# Side-chain swaps in a nanobody against a Clytia protein

A helical asparagine anchors the modelled binding site on the target, a cnidarian restricted protein from Clytia hemisphaerica. Every binding loop (CDR) of the starting nanobody reaches it, and largely nonpolar surface lies around it.

Target sequence: KSVELMTNTGVKVMTTTMAQAKVCKSAGQAVTYLMKRMYTLQRLANSTLSETSELGYEQLPEDETLAIQGFAICTLRNADGNLLTNAYLNHLMHSVCGQARFYLLNNKKWKVKLEEGRMR

Starting nanobody: QVKLEESGGGLVQAGRSLRLSCAASEHLFSIKEMGWFRQAPGKERESVAVINGIFGITSYADSVKGRFTISRDNAKKTLYLQMNSLKPEDTAVYYCAALRRGSVKYDSWGQGTQVTVSS

That asparagine is target Asn86. All structures and effects on binding here are computed, not measured. Each mutant is built on the best design so far, called the template, and every swap is in the binder.

Mutant 1. Isoleucine in place of Gly53 and tyrosine in place of Ile57, both in CDR2, with arginine in place of Gly102 in CDR3, are predicted to improve binding. Position 53 makes no lasting target contact before or after. Tyr57 rests on target Ile73 and Cys74, as isoleucine does. Arg102 trades glycine's backbone hydrogen bonds to target Glu51 and Glu62 for packing against Glu51 and bonds to Gln59. Binder Lys32 gains a hydrogen bond to target Gln69, and binder Arg100 a salt bridge to Glu51. This mutant cannot separate the three swaps, and all enter the template.

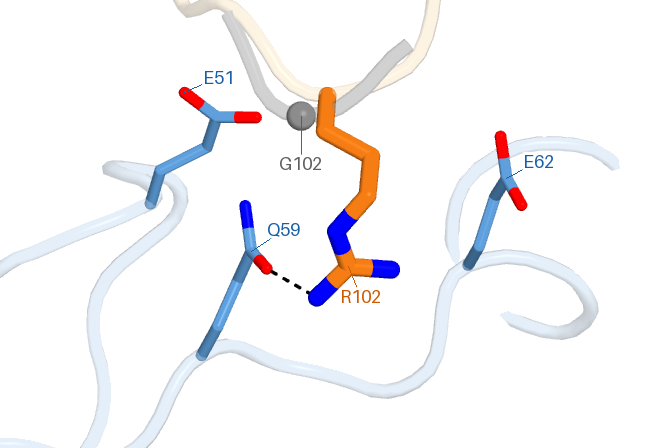
Arginine (orange) in place of Gly102 (gray), with target Glu51, Gln59 and Glu62 in blue. Dashes in these pictures mark polar contacts in a single prediction; only those that persist from model to model count as bonds in the text.

Mutant 2. With phenylalanine in place of Lys32 in CDR1, arginine in place of Tyr57 and glycine in place of Val104 in CDR3, the design ranks far lower. It cannot be placed reliably on the target, so its contacts are unknown. In the template, Lys32 bonds to target Gln69, Tyr57 covers target Ile73 and Cys74, and Val104 lies against target Leu49 and Ser50. Disturbing any of these could contribute.

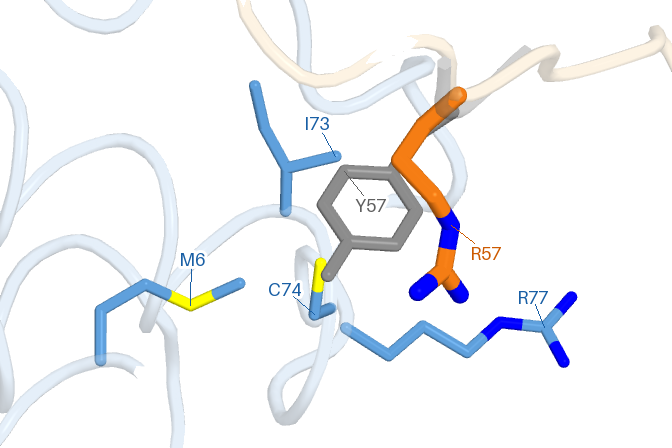
Arginine in place of Tyr57, near target Met6, Ile73, Cys74 and Arg77.

Mutant 3. Lysine in place of Leu99, in CDR3, is expected to reduce affinity sharply. The leucine sits against target Asn86 and Ala87, while the mutant yields no trustworthy complex. A charged tip is probably hard to accommodate where a nonpolar side chain fits closely.

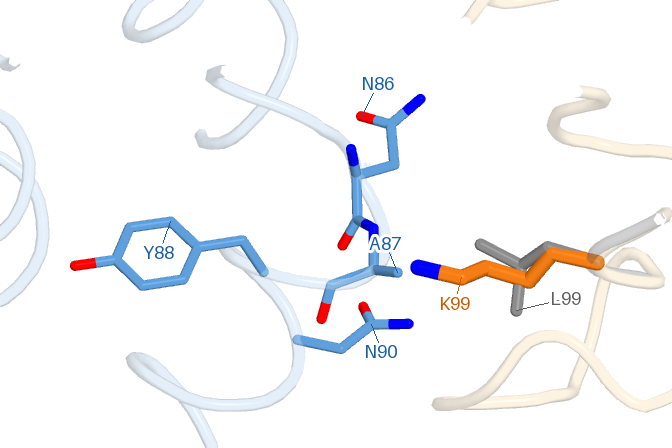
Lysine in place of Leu99, laid onto the template's pose beside target Asn86, Ala87, Tyr88 and Asn90.

Mutant 4. Glycine in place of Arg102, a return to the starting residue, ranks higher. Its backbone bonds to target Glu51 and Glu62 return, and binder Lys32 leaves target Gln69 for a salt bridge with Glu62. Binder Phe55 and Val104 gain packing on target Leu66 and Asn90 respectively, although the Arg100 salt bridge goes. Glycine's flexibility may help the loop settle. This new template differs from the start only by Ile53 and Tyr57, so that pair accounts for the gain so far.

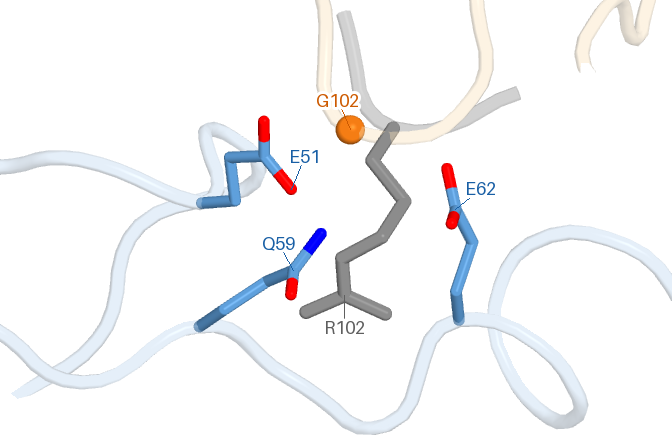
Glycine in place of Arg102, with target Glu51, Gln59 and Glu62.

Mutant 5. Aspartate in place of Glu33 in CDR1, with tyrosine in place of Phe55 and leucine in place of Tyr57 in CDR2, is predicted to impair binding severely. The mutant's placement is uncertain. In the template, Glu33 bonds to the backbone of target Asn86 and Ala87, and Phe55 nestles among target Met6, Thr9 and Leu66. Tyr57 there spans target Gly70, Ile73 and Cys74 and bonds to Asn86. A shorter acid, an added hydroxyl and a missing ring are all plausible causes.

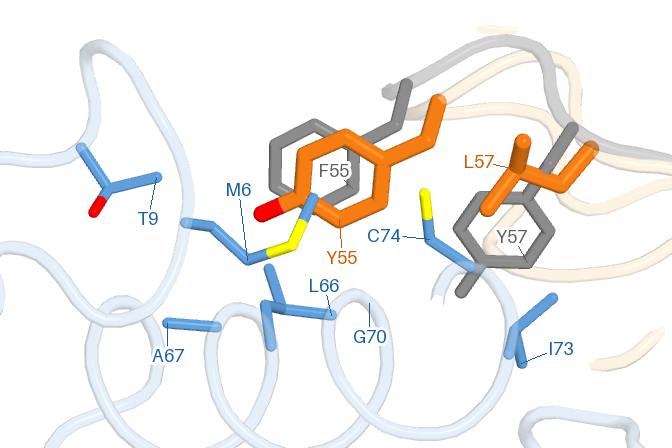
Leucine in place of Tyr57 and tyrosine in place of Phe55, among target Met6, Thr9, Leu66, Gly70, Ile73 and Cys74.

Mutant 6. Valine in place of Tyr57 ranks far lower. Valine reaches only target Ile73, giving up Gly70, Cys74 and the hydrogen bond to Asn86. Neighbouring binder Phe55 also exchanges target Thr9 and Leu66 for Gly70. A small nonpolar side chain seems unable to replace either tyrosine's breadth or its hydroxyl.

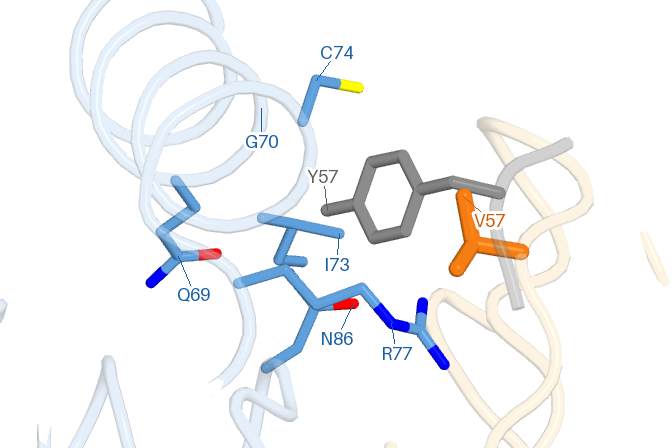
Valine in place of Tyr57, facing target Gly70, Ile73, Cys74 and Asn86.

Mutant 7. For tryptophan in place of Tyr57, affinity is expected to fall steeply. The larger ring extends to target Met6, Thr9 and Leu66, but leaves Ile73 and makes no bond to Asn86. Binder Lys32 and Gly102 lose their links to target Glu62. Wider packing apparently does not make up for tyrosine's particular fit.

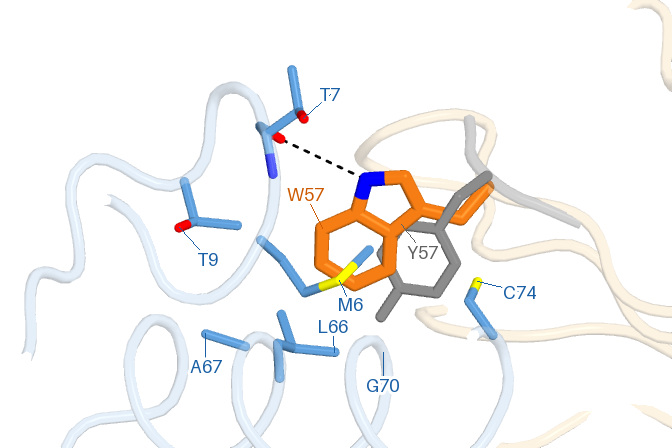
Tryptophan in place of Tyr57, with the old binder laid onto the new pose near target Met6, Thr9, Leu66, Gly70 and Cys74.

Mutant 8. Lysine in place of Ser59, in CDR2, is predicted to impair binding greatly. Serine touches target Leu83 and bonds to the backbone of Leu84, whereas lysine bonds to the backbone of target Ile73. Binder Lys32 also loses its salt bridge. The long chain probably overshoots the partner that serine meets at close range.

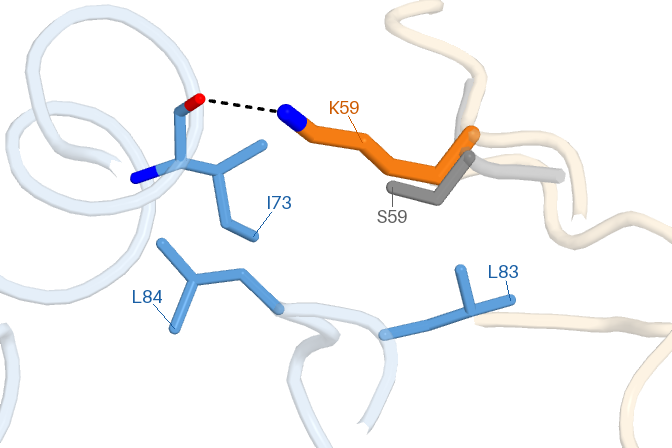
Lysine in place of Ser59, with target Ile73, Leu83 and Leu84.

Mutant 9. Leucine in place of Ile54, in CDR2, ranks far below the template. Both isomers contact target Leu66, so the changes lie next door: binder Phe55 moves from Leu66 to target Gly70, and binder Tyr57 loses Gly70 and its bond to Asn86. Shifting the side chain's branch point may unsettle both rings.

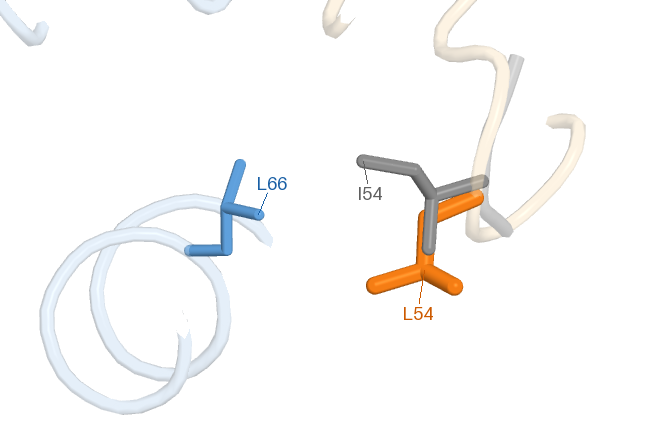
Leucine in place of Ile54, beside target Leu66.

Mutant 10. Lysine in place of Tyr57 is expected to reduce affinity heavily. Like valine, it keeps only target Ile73 and forms no bond to Asn86, while binder Phe55 comes off target Leu66. A flexible charged chain seems a poor substitute for a flat ring on this mostly nonpolar helix face.

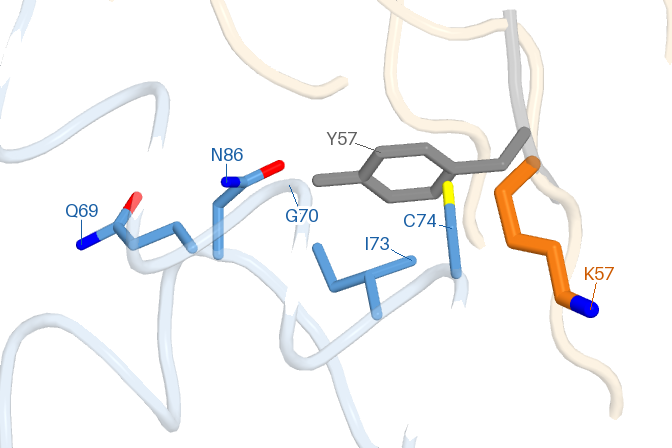
Lysine in place of Tyr57, near target Gln69, Gly70, Ile73, Cys74 and Asn86.

Mutant 11. With threonine in place of Val50, in CDR2, predicted binding is much weaker. Valine lies against target Leu83 and Thr85, and no dependable arrangement emerges for the mutant. The two side chains are almost the same shape, which suggests that a hydroxyl is unwelcome where a methyl group packs.

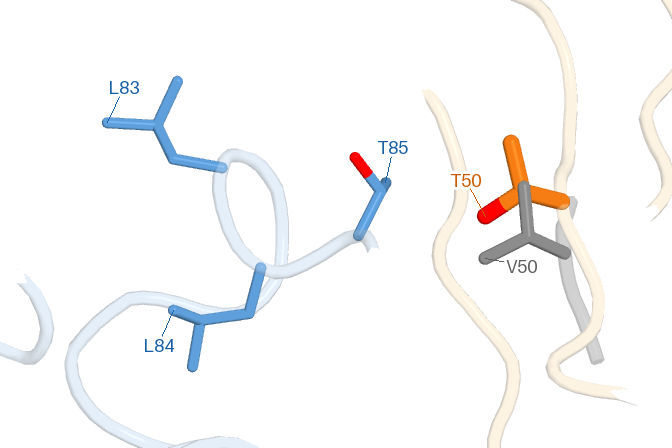
Threonine in place of Val50, alongside target Leu83, Leu84 and Thr85.

Mutant 12. Glutamine in place of Lys32 is expected to enhance affinity. It gives up the salt bridge to target Glu62, keeps Leu66, and adds packing on Asn86 and hydrogen bonds to Gln69 and Asn90. Binder Val104 gains target His91, though binder Gly102 loses its backbone bonds and Glu33 its bond to target Ala87. An amide both donates and accepts hydrogen bonds, which probably suits the target's own cluster of amides. Gln32 joins the template.

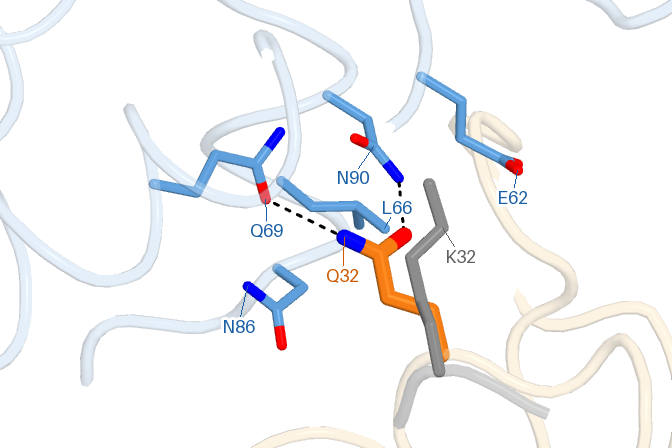
Glutamine in place of Lys32, among target Glu62, Leu66, Gln69, Asn86 and Asn90.

Mutant 13. Leucine in place of Val50, asparagine in place of Phe55 and isoleucine in place of Tyr57 together rank far lower. Leu50 retains target Leu83 and Thr85. Asn55 loses target Met6 and Thr9 and only grazes Leu66, while Ile57 keeps just target Cys74. Removing both rings is a plausible cost, but the swaps' effects are entangled.

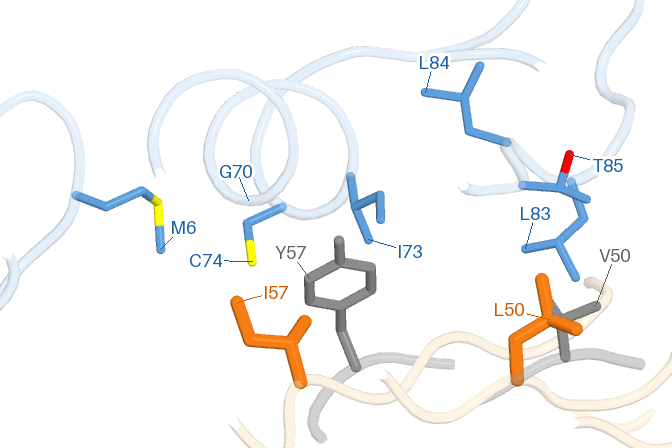
Isoleucine in place of Tyr57 and leucine in place of Val50, with target Gly70, Ile73, Cys74, Leu83 and Thr85.

Mutant 14. Aspartate in place of Asn52, in CDR2, is predicted to impair binding strongly. Either residue bonds to target Asn86, and the packing lost elsewhere, at target Leu66, Gly70 and Leu83, does not clearly explain so large a drop. Burying a negative charge near binder Glu33, which also meets Asn86, may be the cost.

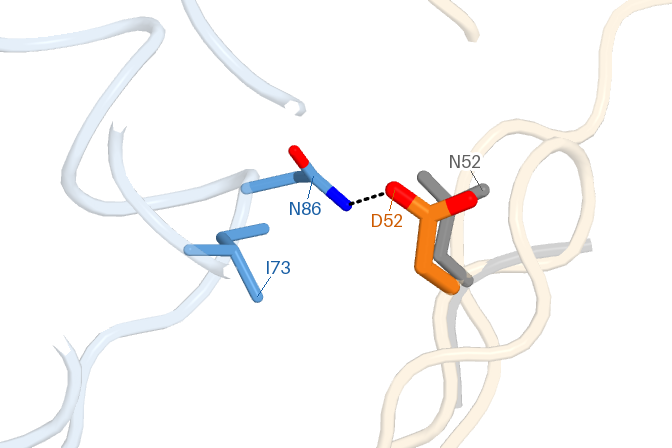
Aspartate in place of Asn52, next to target Ile73 and Asn86.

Mutant 15. Combining asparagine in place of Glu33, leucine in place of Asn52 and histidine in place of Arg100 in CDR3 greatly reduces expected affinity. The binder shifts on the target. Asn33 bonds to target Asn86 but lacks glutamate's hold on its backbone, and Leu52 leaves Asn86 for target Gly70, Ile73 and Cys74. His100 loses arginine's faint touch on target Asn90, and binder Gln32 loses its hydrogen bonds. The polar network around Asn86 may help set the binder's position, though no single swap can be blamed.

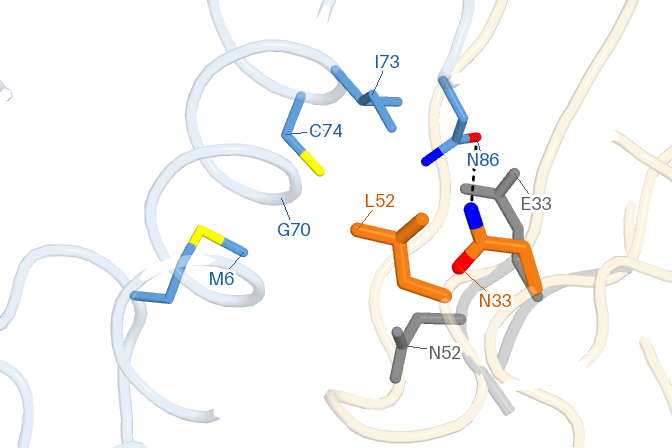
Asparagine in place of Glu33 and leucine in place of Asn52, with the old binder laid onto the new pose near target Gly70, Ile73, Cys74 and Asn86.

Mutant 16. Histidine in place of Ser59 ranks much lower. Serine bonds to the backbone of target Leu84, while the mutant's complex is too uncertain to interpret. As with lysine, the likely difficulty is bulk in a tight space.

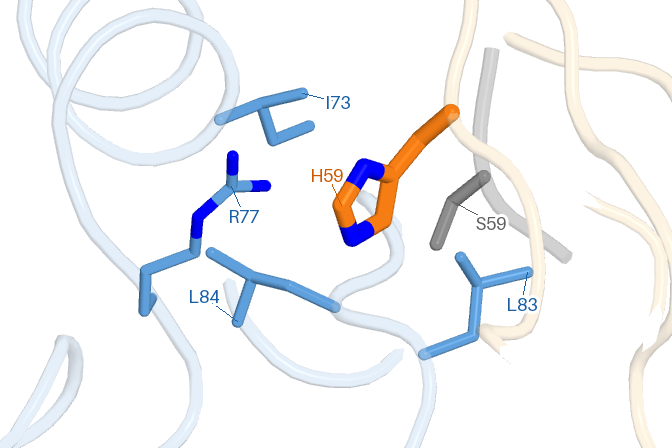
Histidine in place of Ser59, with target Ile73, Arg77, Leu83 and Leu84.

Mutant 17. Leucine in place of Val50, this time alone, is predicted to impair binding severely. It still meets target Leu83 and Thr85, but binder Ser59 loses its bond to target Leu84, and binder Phe55 loses target Met6. The extra carbon may wedge the surfaces apart. This swap could therefore also contribute to the drop in mutant 13.

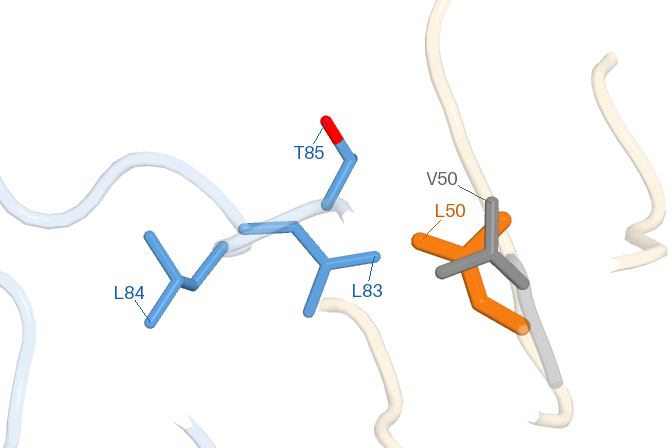
Leucine in place of Val50, beside target Leu83, Leu84 and Thr85.

The best design is mutant 12, which ranks far higher than the start and has a confidently predicted interface. It carries glutamine in place of Lys32, isoleucine in place of Gly53 and tyrosine in place of Ile57.

Final nanobody: QVKLEESGGGLVQAGRSLRLSCAASEHLFSIQEMGWFRQAPGKERESVAVINIIFGYTSYADSVKGRFTISRDNAKKTLYLQMNSLKPEDTAVYYCAALRRGSVKYDSWGQGTQVTVSS

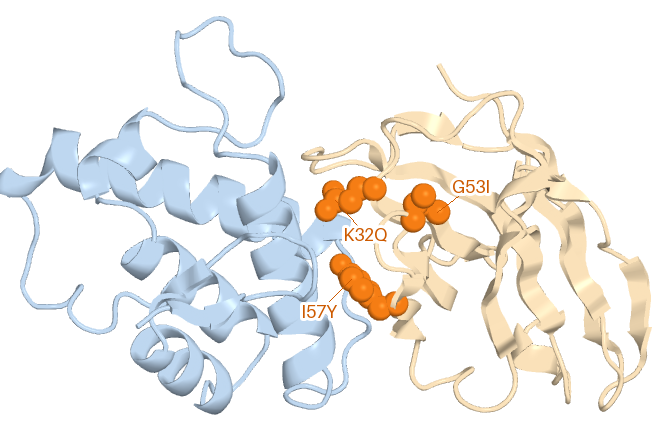
The whole final complex, with the target pale blue, the binder pale orange and side chains that differ from the start as orange spheres.

The predictions favor a binder that surrounds target Asn86 with well-matched polar groups. These are glutamine at 32, which also bonds to target Gln69 and Asn90, glutamate at 33 reaching the target backbone, and neutral asparagine at 52. At 57 they favor tyrosine, which combines a bond to Asn86 with packing along target Gly70, Ile73 and Cys74. Its companion Ile53 makes no steady contact and is never tested alone.

Around this centre, the favored side chains are closely fitted and mostly nonpolar: Ile54 and Phe55 at target Leu66, Val50 at target Leu83 and Thr85, Leu99 at target Asn86 and Ala87, and small Ser59 at the backbone of target Leu84. Glycine is preferred to arginine at binder position 102. The predictions argue against charge at 52, 57 or 99, bulk at 50 or 59, and polarity at 50. Even conservative swaps, such as leucine at 54 or tryptophan at 57, carry a large predicted cost.